Biochemist: What is the most distinctive residue at this site?

Structural biologist: A lysine, whose positive charge sits amid a largely hydrophobic helical surface. The target is an ArsR family transcriptional regulator from Geobacteraceae, possibly just one domain of it.

Biochemist: The target sequence is: MDSHKSIAHLLKILGHPIRLKILLSMVNESKSVKNISEYLGLKQTTVSKHVALLKMNGIIEGKRNSSAMHYAIINSQAKKLINSLVCNTTQTNNVI

The starting binder, a nanobody numbered sequentially along its chain, is: QVQLQESGGGLVQPGGSLRLSCAASGSISSRYVMGWYRQAPGKQREPVAISANRRIALYAEPVKGRFTISRDNAQNKVYLQMNSLKPEDTAVYYCWLLIVKSLSDSWGQGTQVTVSS

Backbone model:
């Protein structure tokens, strides 16, 4: 069913290395384009382009925080994927 | 500082099989993700399969059920078993590694896979 996209379909959108890095950078808290750019050492124009693609595909959502947009992951399958990538023994991500 | 070397590419007939290997060397001191990407002539590089960890593998829709990614963490290797190959699988296949803590990634130089009669 097209409305029940598999994790494989998400790979097309999330599988770009820069987009994966952007999502990993915001796993614990929402971030602005400027925050992501500084965190990843990438140009803001590059980050903004990929953030726009993630937003357009329903992966992240922006909320205004003071004078800047902050983005967070809203897609449940994407959250699950990204959390699986950050799991380590000290975090014990057994809850999911 | 991580170097990746692919092997196992080649020419194969439709319906055939190939097994790609990728060995990672260099400074690998923390958790990492490995995977395979491909680029066909005139197309953008696209993900094929990603091994998130020992339990979770992700596949692009066109290869699901035909390709299997596996990983040997002791040797820092990733494999791609490609079965039931089709002409549209013809591409340069690239190994990719991402260090999760630093978010730095590395690419191999690529290995050519050609599926043709």

How do they meet?

Structural biologist: All structures here are predicted, and each effect comes from comparing computed interfaces rather than from measurement. That lysine, target K21, forms a salt bridge with binder D105 in CDR3, while binder L103 lies against target L24, S25, Y39 and L40. CDR1 reaches target L85 and C87, and CDR2 covers target I7, L11 and L81. Framework Y37 hydrogen-bonds to the target's G15 backbone. Each mutant carries swaps in the binder and is compared with the best design so far.

Biochemist: What do R31T in CDR1 and N53Y in CDR2 do?

Structural biologist: Predicted binding is about the same, so the starting design stays. R31 leaned on target C87 and N53 grazed S84. Both replacements meet target N88 instead, apparently an even trade.

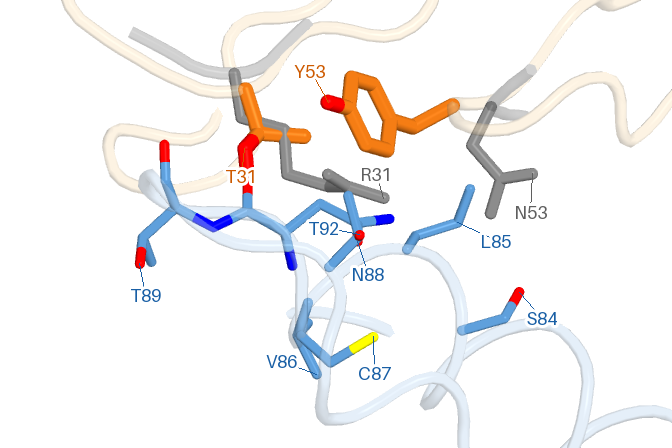
R31T and N53Y near target S84, C87 and N88, with old side chains gray, new ones orange and target residues blue. The close-ups each come from a single predicted structure, whose polar contacts are dashed; the text follows the consensus of the predictions, so the two can differ.

Biochemist: And V33M in CDR1, N53R, and W96L in CDR3?

Structural biologist: That mutant is predicted to bind worse. M33 still touches target L85, and R53 hydrogen-bonds to the C87 backbone. But W96 covered target L20, whereas the smaller leucine only skims P17. The pose shifts, and binder Y37 loses P17 too. Losing the broad ring may be the cost.

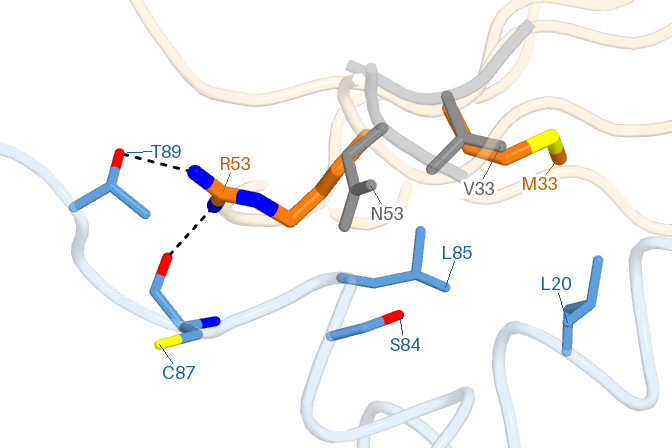
N53R and V33M near target L20, L85 and C87.

Biochemist: What about N53R with S104T and D105L in CDR3?

Structural biologist: They are predicted to destabilize the complex severely. No reliable pose emerges, so the new contacts are unknown. S104 had no steady partner, but D105 paired with target K21, and leucine cannot form that salt bridge.

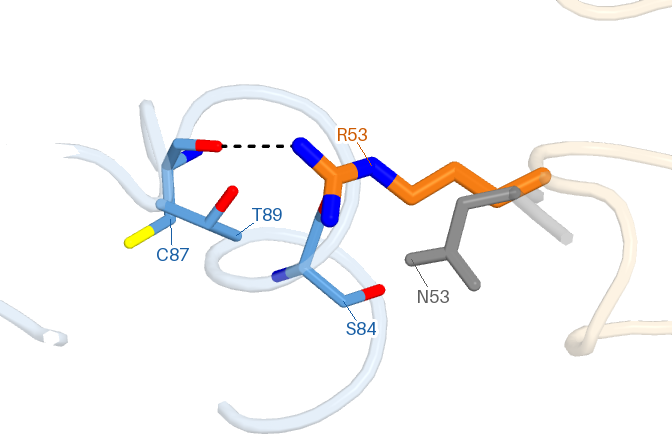
N53R near target S84, C87 and T89.

Biochemist: How do L98Y and L103D, both in CDR3, fare?

Structural biologist: Predicted binding is far worse, without a dependable pose. L98 rested against target K21, and L103 against the patch around L24 and L40. Burying a charged aspartate there should be costly, though the bulkier tyrosine could also contribute.

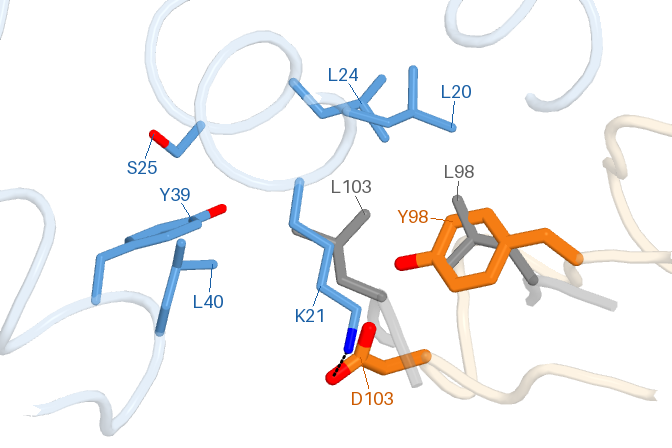
L103D and L98Y near target K21, L24, Y39 and L40.

Biochemist: What of M34T in CDR1, R54S in CDR2 and V100L in CDR3?

Structural biologist: This mutant is predicted to bind better and becomes the best design so far. Positions 34 and 54 make no steady target contact before or after. V100 touched target V86, while the longer leucine reaches L24 and L85. That hydrophobic bridge is the likeliest gain, although the swaps come together.

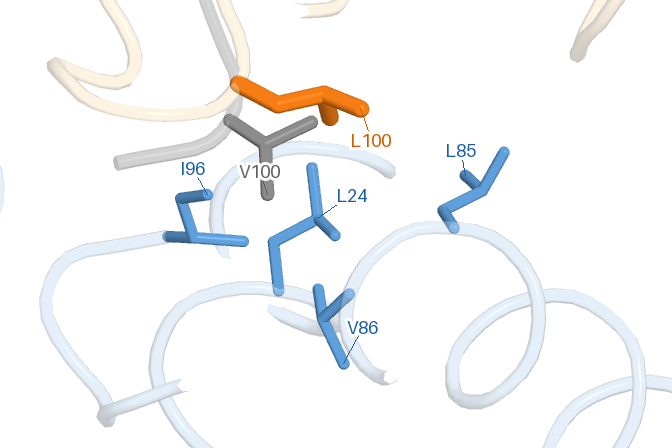
V100L near target L24, L85 and V86.

Biochemist: On that background, what do A52D and Y59F in CDR2 do with L98Q?

Structural biologist: They are predicted to destabilize the complex greatly, leaving no credible pose. A52 brushed target L81 and L85, an unwelcoming place for a charge. Y59 only grazed target A8 and L11, while glutamine puts a polar group where L98 met K21. The blame cannot be divided.

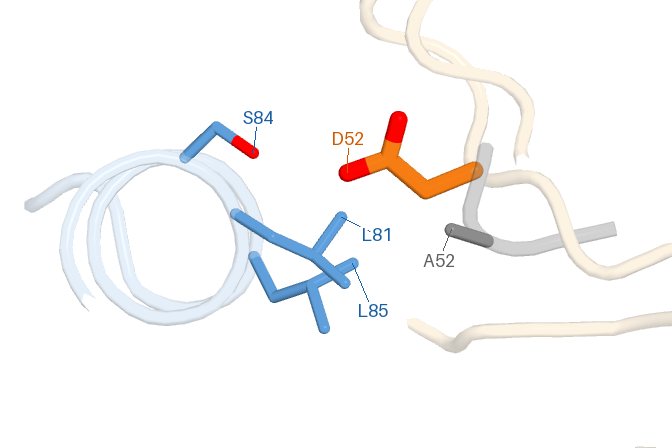
A52D near target L81, S84 and L85.

Biochemist: And I56K in CDR2, with L100I and D105S?

Structural biologist: The mutant is predicted to bind worse. K56 keeps target L81 and adds I96. However, I100 holds target L24 but loses L85, and S105 offers K21 a hydrogen bond in place of the salt bridge. Either loss could matter.

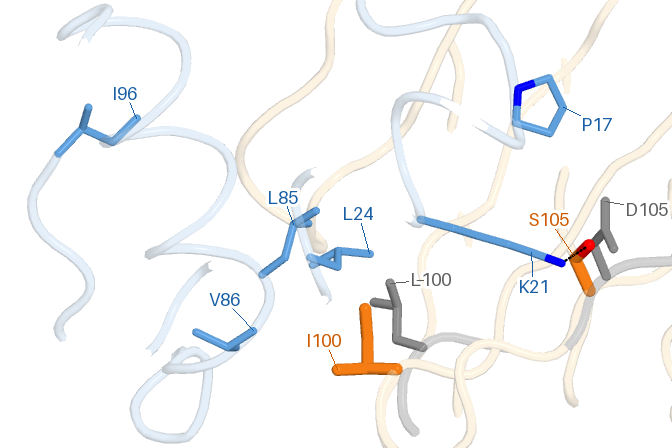
L100I and D105S near target K21, L24 and L85.

Biochemist: What happens with R31W, plus L58A in CDR2?

Structural biologist: Predicted binding gets much worse. In the best design so far, R31 hydrogen-bonds to the backbone of target L85 and V86; tryptophan lies against N88 and T89 instead. Alanine keeps target L11 but loses I7, probably leaving that hydrophobic patch underfilled.

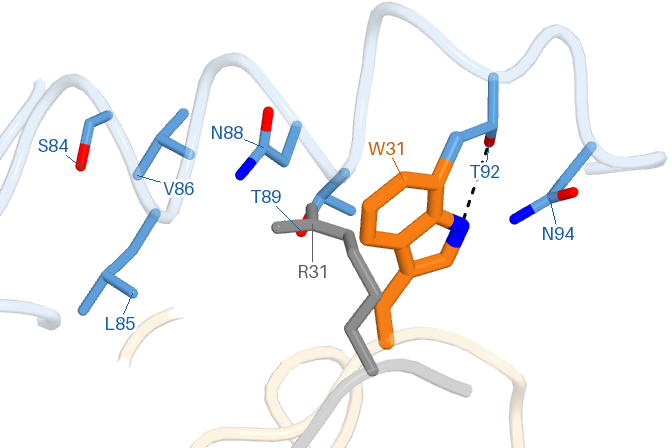
R31W near target L85, V86, N88 and T89.

Biochemist: How about L100G with L103F?

Structural biologist: The pair is predicted to destabilize the complex. F103 keeps leucine's partners, target L24, Y39 and L40. Glycine gives up target L24 and L85 and merely brushes T89, while binder R31 loses its bond to V86. The missing side chain at 100 seems the likelier cause.

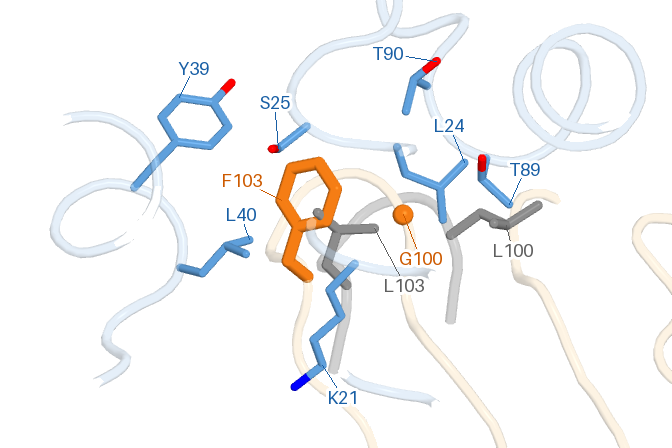
L103F and L100G near target L24, Y39, L40 and T89.

Biochemist: What about I50E and I56Q, both in CDR2?

Structural biologist: They are predicted to make binding far worse. I50 covered target L11 and G15; glutamate keeps only L11, placing a charge beside a greasy side chain. Q56 leaves target L81 to hydrogen-bond with N88, and the pose moves. Polar groups seem poor substitutes for that hydrophobic cover.

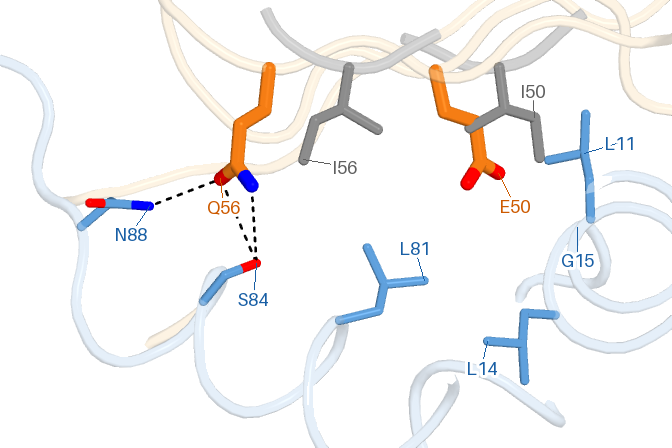
I50E and I56Q near target L11, G15, L81 and N88.

Biochemist: And L58S with K101L in CDR3?

Structural biologist: This mutant is predicted to bind much worse, and its pose is uncertain. K101 had no steady partner, so suspicion falls on position 58, where a small, polar serine would cover target I7 and L11 poorly.

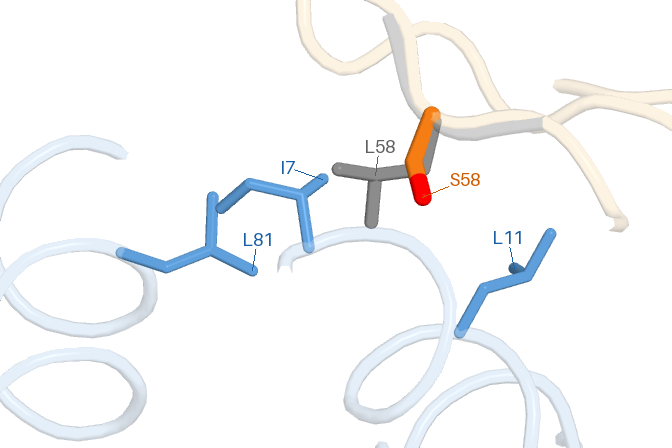
L58S laid onto the earlier design's pose, near target I7, L11 and L81.

Biochemist: What comes of R31Y and L103W?

Structural biologist: Predicted stability is essentially unchanged, and neither swap is kept. Y31 retains a hydrogen bond to the target's V86 backbone. W103 keeps target L24, Y39 and L40, adding S25 and K21, the latter with a backbone hydrogen bond. But the pose shifts, binder V33 loses target L85, and binder L100 loses target L24, perhaps cancelling the gains.

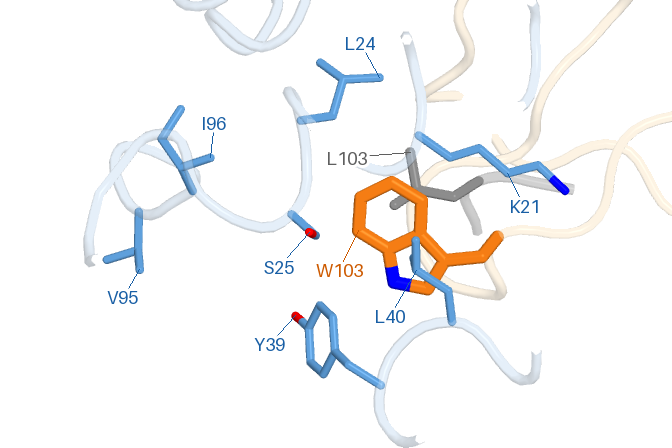
L103W near target K21, L24, S25, Y39 and L40.

Biochemist: And R31G with I50E?

Structural biologist: They are predicted to destabilize the complex sharply. Glycine loses arginine's hydrogen bonds and only skims target T92. E50 again keeps target L11 but loses G15, and the pose shifts. Both mutants carrying I50E fare badly, suggesting that charge is unwelcome there, though neither isolates it.

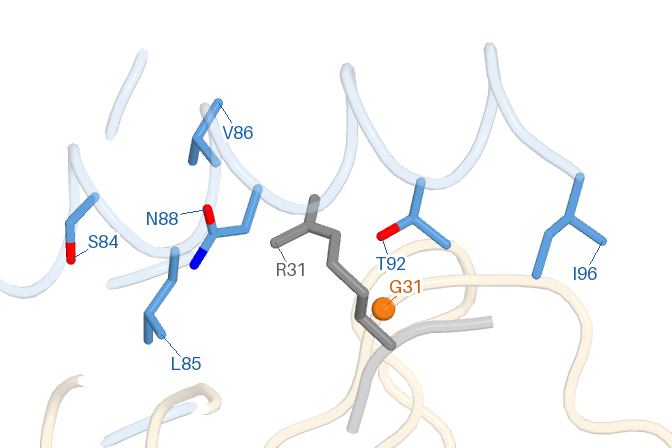
R31G near target L85, V86 and T92.

Biochemist: What do L100W and L103I do?

Structural biologist: The mutant is predicted to bind far worse. W100 keeps target L24 but trades L85 for V86, while I103 retains leucine's partners and adds K21. These contacts don't explain so large a drop.

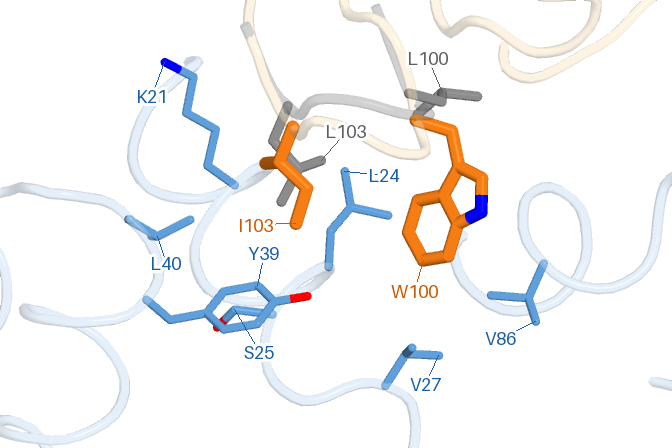
L103I and L100W near target K21, L24, L40 and V86.

Biochemist: What about V33L with L58V?

Structural biologist: Together they are predicted to stabilize the complex, giving a new best design so far. L33 stays on target L85, and V58 adds L81 to I7 and L11. The pose shifts, with binder Y37 easing off target G15 and binder W96 off P17. Lengthening one hydrophobic side chain while shortening the other may seat the nanobody better.

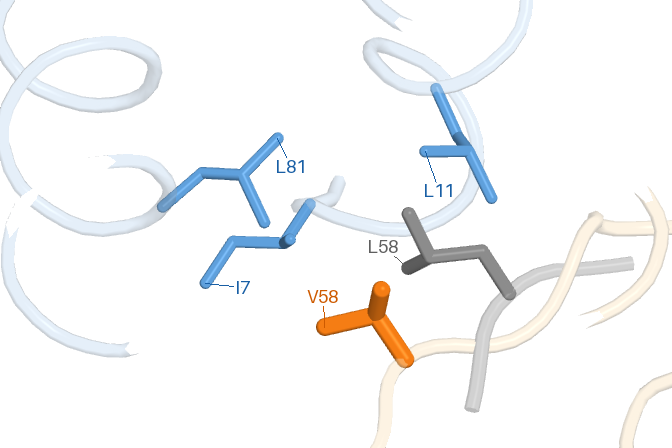
L58V near target I7, L11 and L81.

Biochemist: From there, how do R31I, L33F and L98K fare?

Structural biologist: Predicted binding is far worse, with no trustworthy pose. Isoleucine cannot make arginine's hydrogen bond to target V86, phenylalanine may crowd L85, and K98 would put a positive charge beside target K21. Any of these could contribute.

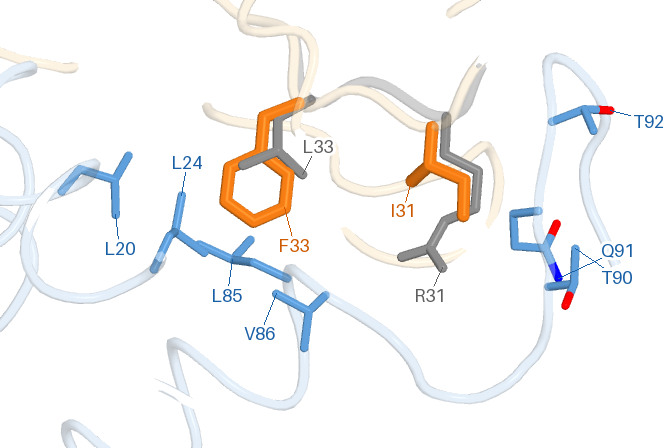
R31I and L33F laid onto the earlier design's pose, near target L85, V86 and Q91.

Biochemist: And Y32F in CDR1, with R55K and V58I in CDR2?

Structural biologist: They leave predicted binding about level and are not carried forward. F32 picks up target N93, and position 55 still has no steady partner. I58 keeps target L11 and L81 while exchanging I7 for L85, so another branched hydrophobic residue appears acceptable there.

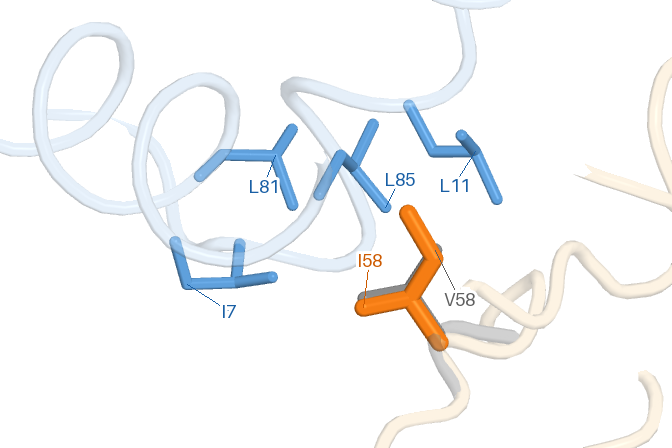
V58I near target I7, L11, L81 and L85.

Biochemist: What about N53Y with R55G?

Structural biologist: Predicted stability hardly changes, so the best design so far stands. N53 only grazed target C87, and neither new residue has a steady partner. As the pose shifts, binder K64 gains target H4 and binder L100 gains V86, while binder I56 loses S84.

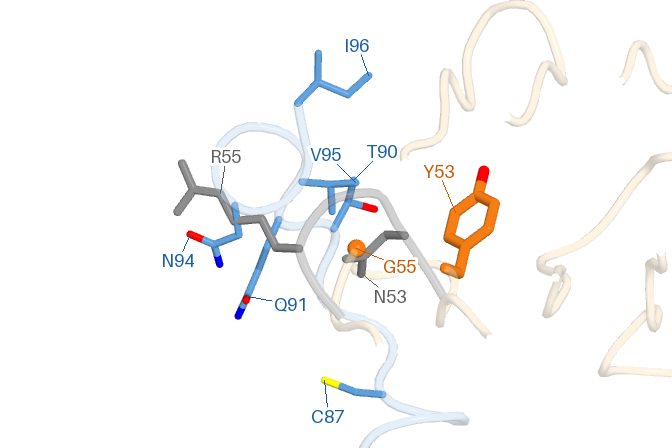
R55G and N53Y near target C87, T90 and Q91.

Biochemist: And R31T, N53Y and I56Y together?

Structural biologist: This mutant is predicted to bind better, and all its swaps are kept. I56 touched target S84 and C87; tyrosine's broad ring spreads across L81, S84 and L85. The pose shifts, and binder L100 gains target V86. Neither T31 nor Y53 has a steady partner, so arginine's hydrogen bond seems dispensable here. That pair made little difference in the starting design, which points to I56Y, although the background differs.

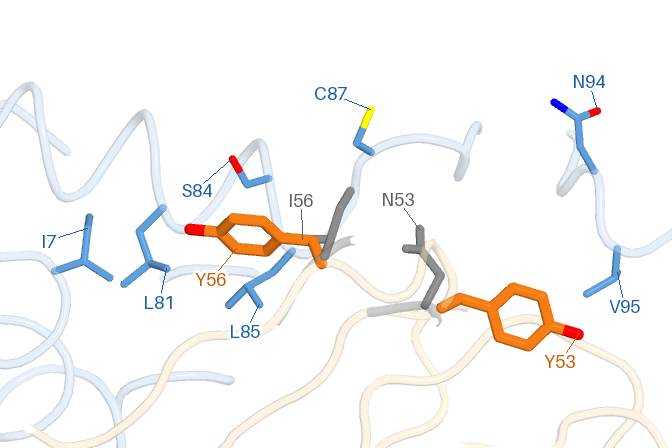
I56Y and N53Y near target L81, S84, L85 and C87.

Biochemist: Which design is best overall?

Structural biologist: That one, carrying R31T, V33L, M34T, N53Y, R54S, I56Y, L58V and V100L. It is predicted to bind far better than the start, with a confidently modelled interface.

Its sequence is: QVQLQESGGGLVQPGGSLRLSCAASGSISSTYLTGWYRQAPGKQREPVAISAYSRYAVYAEPVKGRFTISRDNAQNKVYLQMNSLKPEDTAVYYCWLLILKSLSDSWGQGTQVTVSS

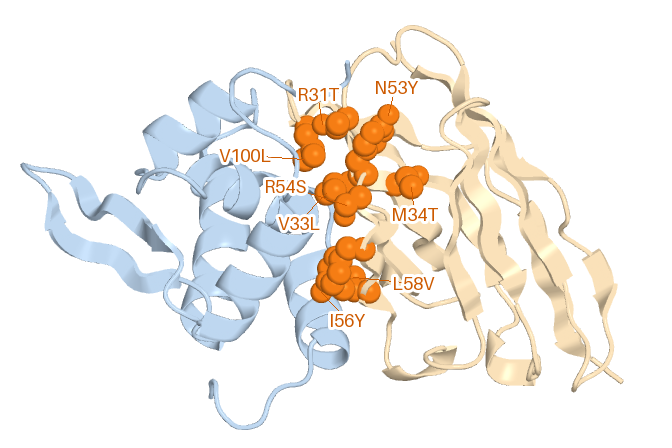
The whole final complex, with the target pale blue, the binder pale orange and side chains that differ from the start as orange spheres.

Biochemist: So what does this target want from a binder?

Structural biologist: The predictions favor well-fitted hydrophobic cover around a salt bridge. In CDR3, that means aspartate at 105 and leucine at 98 against target K21, tryptophan at 96 on L20, and leucine at 100 reaching L24 and V86. Position 103 suits leucine against target L24, Y39 and L40, though tryptophan appears tolerated.

Along target I7, L11, L81 and L85, they favor leucine at binder position 33, isoleucine at 50, alanine at 52, tyrosine at 56, and valine or isoleucine at 58. Framework Y37, P47 and W107, never varied, cover the target around G15 and P17. Binder positions 53 and 55 look permissive.

With the caution that swaps always come in groups, the predictions argue against charges at 50, 52, 98 or 103, alanine or serine at 58, glycine or tryptophan at 100, and giving up the aspartate that pairs with target K21.